# Side-chain swaps in a nanobody against spermine/spermidine acetyltransferase

The target is spermine/spermidine acetyltransferase from Gammaproteobacteria.

Target sequence: MNISLRDVTKDNWLDVIHLEITKEQENYVALNSESIAESSFYPHYVNRAIYRDNEVVGFIQFYQELEEGLPDEFYIAQFMVDVKYQGQGIGKIATKQVISEMSAIPECKKITILYMPGHHAMRKFYSQFGFKVTEEDENDGVVMELDVVS

Starting nanobody, numbered sequentially along the chain: EVQLVESGGGVVQPGGSLRLSCAASGFTRRIPHMYWYRQAAGIERELIASISRRGLALYVDSVKGRFTISRDNSENTMYLQMNSLRAEDTGLYYCTANLLSIFIRNEEAFPYWGQGTLVTVSS

Folding the sequences together gives this model.
Amino acid sequence: MNISLRDVTKDNWLDVIHLEITKEQENYVALNSESIAESSFYPHYVNRAIYRDNEVVGFIQFYQELEEGLPDEFYIAQFMVDVKYQGQGIGKIATKQVISEMSAIPECKKITILYMPGHHAMRKFYSQFGFKVTEEDENDGVVMELDVVS
Amino acid sequence: EVQLVESGGGVVQPGGSLRLSCAASGFTRRIPHMYWYRQAAGIERELIASISRRGLALYVDSVKGRFTISRDNSENTMYLQMNSLRAEDTGLYYCTANLLSIFIRNEEAFPYWGQGTLVTVSS
Repeated sequence: MNISLRDVTKDNWLDVIHLEITKEQENYVALNSESIAESSFYPHYVNRAIYRDNEVVGFIQFYQELEEGLPDEFYIAQFMVDVKYQGQGIGKIATKQVISEMSAIPECKKITILYMPGHHAMRKFYSQFGFKVTEEDENDGVVMELDVVS
Repeated sequence: EVQLVESGGGVVQPGGSLRLSCAASGFTRRIPHMYWYRQAAGIERELIASISRRGLALYVDSVKGRFTISRDNSENTMYLQMNSLRAEDTGLYYCTANLLSIFIRNEEAFPYWGQGTLVTVSS
């Protein structure tokens, strides 16, 4: 099983937007079609299709925090694996790969993620890559950050 | 602590106007996406308009052209200008916010709600 990140293109975008998650997970993730449509207006948004071998199984969106005035900080905005492929270690491999991709960008000194306070599994998941909680409020959400070493 | 406080509700005649405000406090890291919902008696709350942290406004069809959502990030305040009000606009108007995405639509995803401001459109 080979996991890779590839561009979202005219040849795979329909596969990407038809990926599905559970109803509960929809509380935390926009539709992939919405994320792709939004990115058409923000050239610095980066969309990646997650492949298992030659099959689209997930989606990642990340971007440089230009609108926040934080040019050395990158944000993972969307991250999902299709429900049929969850629980197979795909998310862990894809997270390592997207961190590697962002870390290769010279401007990238910090990677951030944000999740809702009750989503405790997210802390454990991202901690395994070295992310640390830097801001937590039970009503304001949880920010985790990873310092990028060159 | 996050707090959302709606104001500006009142009684108006059909065809009248009102301007609602939602003052937000306690957001420390990121500017939130913000939303207006309304609830008529005996009906579930419904989304009517939203505005992204960067000012992109979205409306449901029933209010397009009559309502205008805006925000002032220096005051952390969202506004809803309601023109050409109709009897079916009567209800309790709530604001809410989230930090994740303007496209989140399930009420269960919104941890922060105001107490609401009442709008009554009556002849």

Every structure and binding outcome here is a prediction from a modelled interface, and none is measured.

## 1. L99->S

With L99->S in CDR3, the nanobody is predicted to bind more tightly. The leucine rests against the target's L114 and D140, putting a greasy side chain beside a carboxylate. Serine gives up the L114 contact and hydrogen bonds to D140. A polar partner for that aspartate seems to be worth more than the lost packing. This variant becomes the parent sequence.

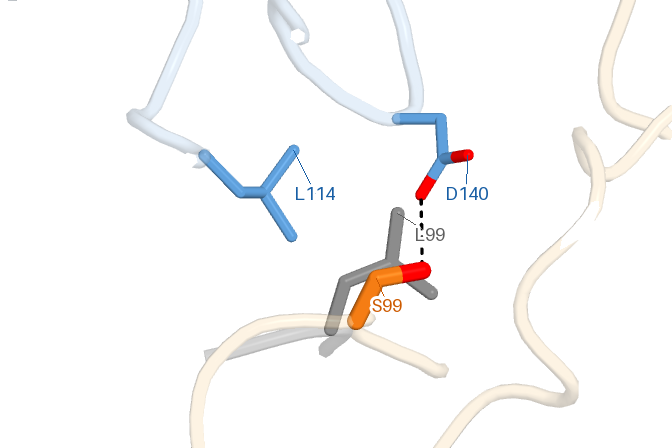
L99->S beside target L114 and D140, with the old side chain in gray, the new one in orange and target residues in blue. These views use one predicted model apiece and draw its polar contacts as dashes; a bond that most other predictions lack is treated as absent in the text.

## 2. R54->G + S99->L + L100->F

Combining R54->G in CDR2 with S99->L and L100->F in CDR3 makes the modelled interface deteriorate. Glycine loses the arginine's salt bridge to target E67 and only grazes Y42. Leucine at 99 trades the hydrogen bond to target D140 for contact with L114, while F100 adds target Y115 to its neighbours L114 and M116.

Undoing the first swap is a plausible cost, but this variant cannot separate the three effects. The parent sequence stays.

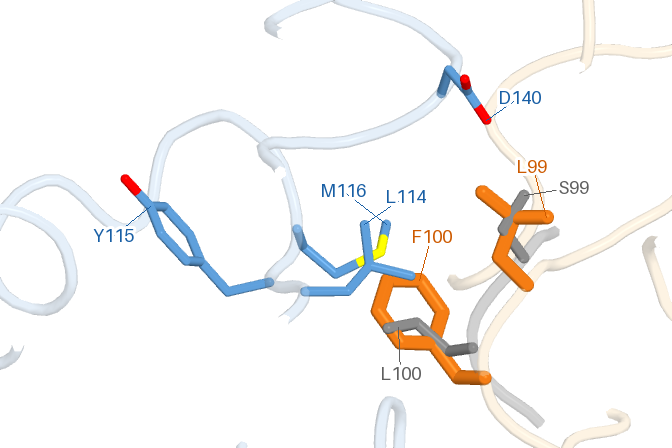
L100->F and S99->L with target L114, Y115, M116 and D140.

## 3. I31->H + A109->L + P111->H

With I31->H in CDR1 and A109->L + P111->H in CDR3, the modelled interface improves. I31 has no steady partner, whereas histidine lies against target E68 and hydrogen bonds to it. The larger L109 keeps alanine's contact with target N27 and also reaches the ring of Y28. H111 stays against target N139 but lacks proline's contact with M116.

Elsewhere, binder T28 gains contact with target E136 and D137 and a hydrogen bond to the D140 backbone. Some contacts go, including the bond from binder N106 to target N27. The new polar partner and the added hydrophobic surface could both help, though no swap can claim the gain alone. All three join the parent sequence.

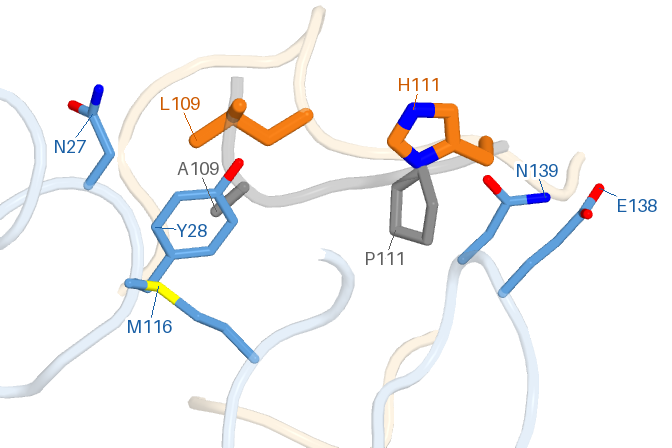
P111->H and A109->L near target N27, Y28, M116 and N139.

## 4. R29->K

The CDR1 swap R29->K leaves predicted binding essentially unchanged. Lysine preserves the salt bridge to target E65 and still leans on Y75, but loses arginine's hydrogen bond to Y75 and its contact with L114. This suggests that a positive charge on a long side chain does most of the work here. The parent sequence retains R29.

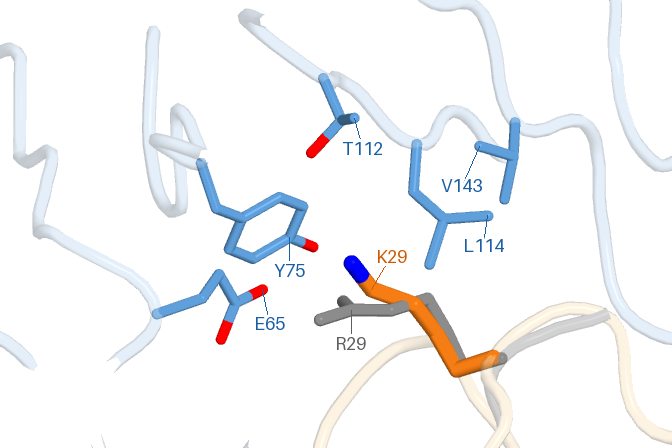
R29->K among target E65, Y75 and L114.

## 5. R105->E

After R105->E in CDR3, the nanobody is predicted to bind far more weakly. R105 forms a salt bridge with target E34 in the starting design, although in the parent sequence it only brushes that residue. With glutamate, the nanobody cannot be placed reliably on the target, so there are no new contacts to interpret. Repulsion from an acidic surface is possible but unproven. The swap is dropped.

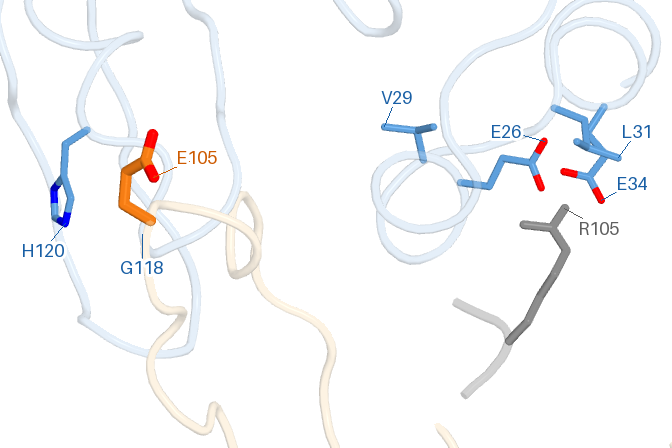
R105->E, with the variant laid onto the parent's pose, near target E26, V29, L31 and E34.

## 6. R105->W

R105->W also makes the modelled interface deteriorate sharply. Arginine's light contact with target E34 again gives way to a complex with no dependable arrangement. Tryptophan is neutral, so repulsion cannot explain both results. What the two swaps share is the loss of arginine, whose charge may matter more than its slight contact suggests. R105 stays.

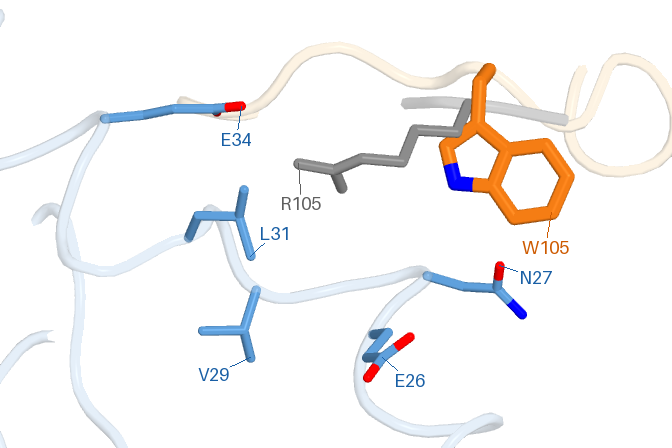
R105->W beside target E26, N27, V29, L31 and E34.

## 7. T28->S + L109->T + Y112->K

The variant carrying T28->S in CDR1 and L109->T + Y112->K in CDR3 is predicted to bind much more weakly. T28 nestles among target E135, E136, D137 and D140 and hydrogen bonds to D140, while serine keeps only the E135 contact. K112 still touches target N139 but loses tyrosine's hydrogen bonds to D137 and N139. T109 retains the same partners as leucine, and binder R53 loses its salt bridge to target E65.

The damage probably lies along the target's E135 to D140 stretch, though it cannot be assigned to one swap. The added lysine finds no salt bridge despite the nearby acids. None of these swaps is kept.

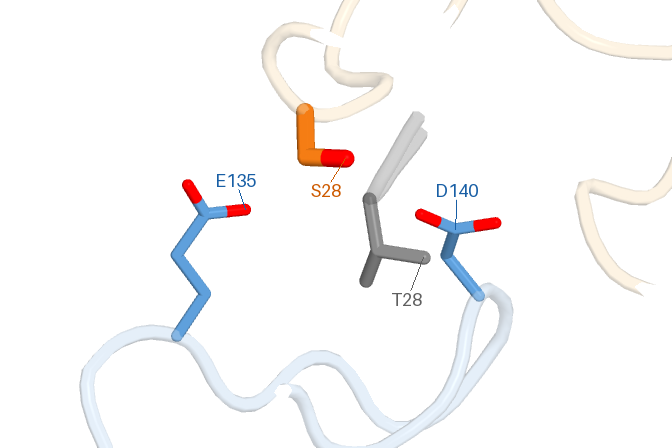
T28->S near target E135 and D140, with the old binder laid onto the new pose.

## 8. H111->L

Predicted binding weakens with H111->L. Both side chains sit against target N139, so the contacts do not explain the difference. A polar ring may simply be a better neighbour for an amide than leucine is. The parent sequence keeps H111.

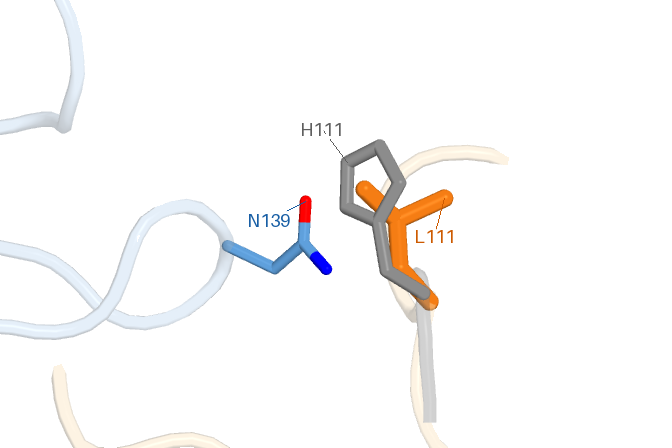
H111->L next to target N139.

## 9. H31->R + R54->G + S99->R

Under H31->R + R54->G + S99->R, the modelled interface deteriorates. R31 forms a salt bridge with target E68, and R99 replaces serine's hydrogen bonds with salt bridges to target E135 and D140. G54 exchanges arginine's contacts for a backbone hydrogen bond to target Y42.

However, the nanobody shifts, and its T28 no longer nestles against target E135, E136 and D137. The new charge pairs apparently fail to make up for the disturbed fit. The parent sequence is unchanged.

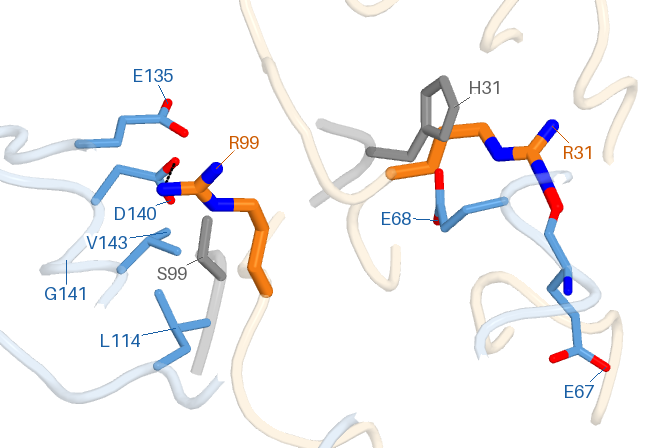
S99->R and H31->R with target E67, E68, L114, E135 and D140.

## 10. R105->M

With R105->M, the nanobody is predicted to bind far more weakly. Methionine finds no lasting partner where arginine skims target E34. The surrounding loop changes its contacts too: binder I102 settles against target Y28, V29 and A30, while binder F103 leaves A30 and E34.

An acidic, an aromatic and a flexible neutral replacement all fare badly. Arginine may help position CDR3 or provide longer-range attraction, but its direct contact is too slight to account for the effect. It remains in the parent sequence.

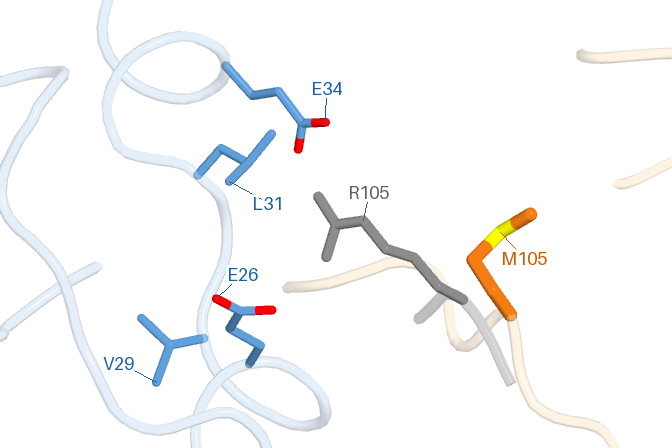
R105->M near target E26, V29, L31 and E34.

## 11. N98->H + S99->R + L100->Y

The adjacent CDR3 swaps N98->H + S99->R + L100->Y cause a large deterioration in the modelled interface. H98 loses asparagine's faint contact with target D140. R99 again pairs with target E135 and D140. Y100 hydrogen bonds to the target backbone at D140 and G141, but gives up leucine's contact with Y28.

As in variant 9, the nanobody moves and T28 loses its packing along target E135 to D137. R99 is common to both, which makes it a suspect without isolating it. The variant is set aside.

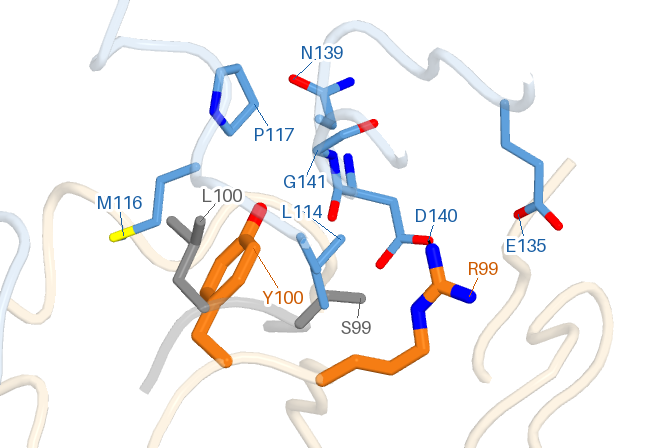
L100->Y and S99->R among target L114, M116, E135, D140 and G141.

## 12. R54->G

With R54->G alone, the nanobody is predicted to bind more tightly. In the parent sequence, arginine lies against target Y42, Y63 and E67 and hydrogen bonds to Y45 and Y63. Glycine replaces all this with a backbone hydrogen bond to Y42.

Perhaps the long side chain is costly to hold in place, or glycine lets CDR2 adopt a better shape. The same swap appears in variants 2 and 9, where its companions probably masked the benefit. G54 enters the parent sequence.

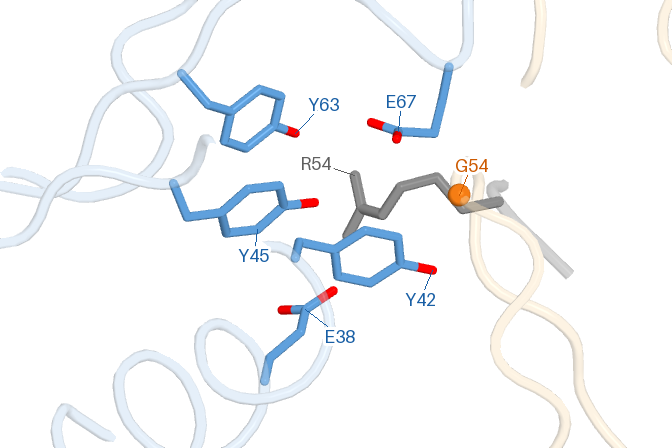
R54->G beside target Y42, Y45, Y63 and E67.

## 13. Y112->P

The modelled interface deteriorates badly after Y112->P at the end of CDR3. Tyrosine lies against target D137 and N139 and hydrogen bonds to both, whereas proline makes no stable contact. More distant contacts also disappear, including the bond from binder G54 to target Y42. Proline's constrained backbone may distort the loop, adding to the cost of losing the ring and hydroxyl. Y112 is retained.

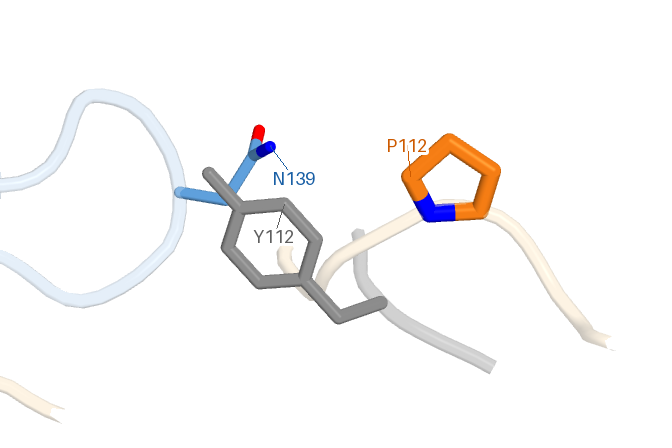
Y112->P near target N139, with the old binder laid onto the new pose.

## 14. S99->Q + L100->F + H111->G

Much weaker binding is predicted for S99->Q + L100->F + H111->G. Q99 still hydrogen bonds to target D140, but the bond from serine's backbone is gone. F100 gains target Y115 at the expense of Y28 and P117, and G111 hardly reaches target N139.

Binder T28 also loses contact with target E136 and D137. Extra bulk at 99 and 100 may disturb the fit of CDR1, though the individual effects are unresolved. The parent sequence stands.

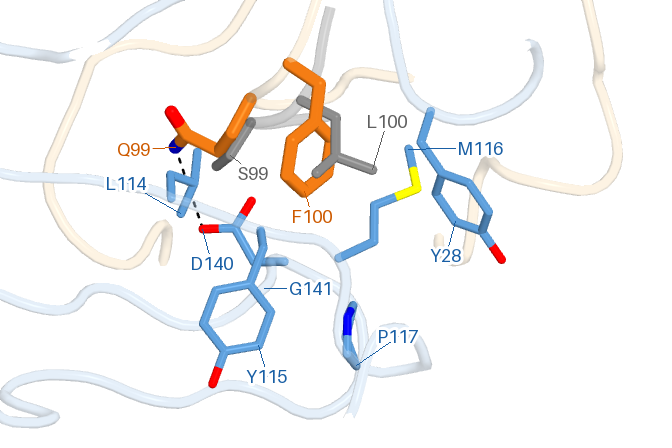
L100->F and S99->Q with target Y28, L114, Y115, M116, P117 and D140.

## 15. S99->Q

Carrying S99->Q alone, the nanobody is predicted to bind more weakly. Glutamine rests against target L114 and D140, much like the original leucine, without serine's hydrogen bonds. Binder T28 again loses target E136 and D137, along with its bond to the D140 backbone.

This swap is therefore enough to disturb CDR1 in the model. The larger drop in variant 14 suggests that F100, G111 or both add a further cost. S99 stays.

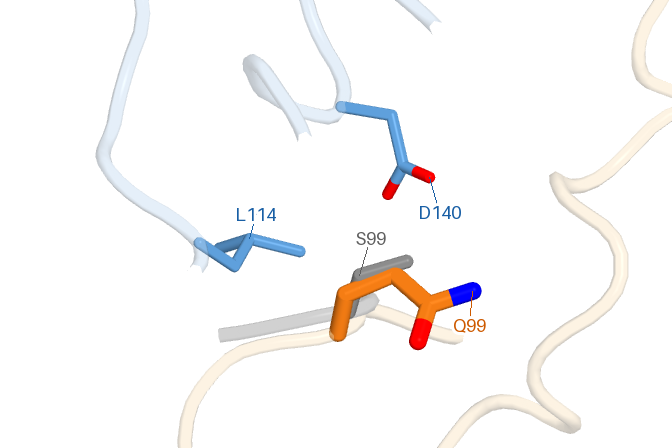
S99->Q beside target L114 and D140.

## The final design and what the target wants

The best design is variant 12, which carries I31->H + R54->G + L99->S + A109->L + P111->H. It is predicted to bind far more tightly than the starting nanobody, and its interface is modelled with confidence.

Final sequence: EVQLVESGGGVVQPGGSLRLSCAASGFTRRHPHMYWYRQAAGIERELIASISRGGLALYVDSVKGRFTISRDNSENTMYLQMNSLRAEDTGLYYCTANSLSIFIRNEELFHYWGQGTLVTVSS

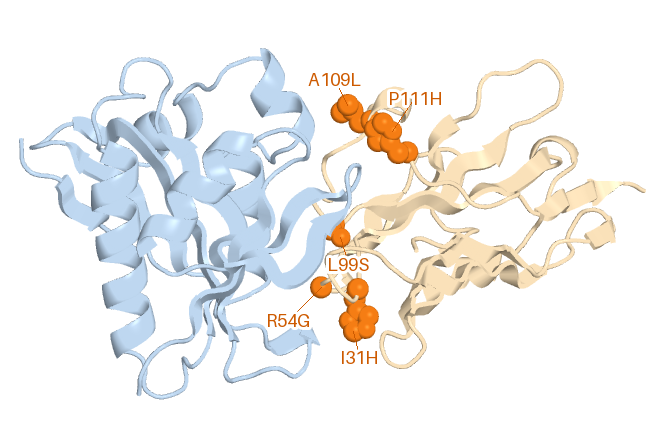
The whole final complex, with the target in pale blue, the binder in pale orange and side chains that differ from the start as orange spheres.

The predictions favor a close, hydrogen-bonded fit along the target's acidic E135 to D140 stretch. On the binder, that means a small serine at 99 and threonine at 28 facing D140, tyrosine at 112 reaching D137 and N139, and histidine rather than leucine at 111.

Near target E65 and E68, they favor arginine or lysine at binder position 29, with H31 and R53 as further polar partners. Glycine suits position 54, where the backbone meets target Y42. Leucines at 100 and 109 cover the surface around target Y28, with L100 extending to L114, M116 and P117. The support for H31 and L109 comes only from combined swaps.

The predictions argue against replacing R105, however slight its contact looks, and against proline at 112 or longer side chains at 99. Aromatic residues at 100 appear only in combinations with weaker predicted binding. Even on this acidic surface, extra salt bridges are not favored when they come with a looser fit around binder T28.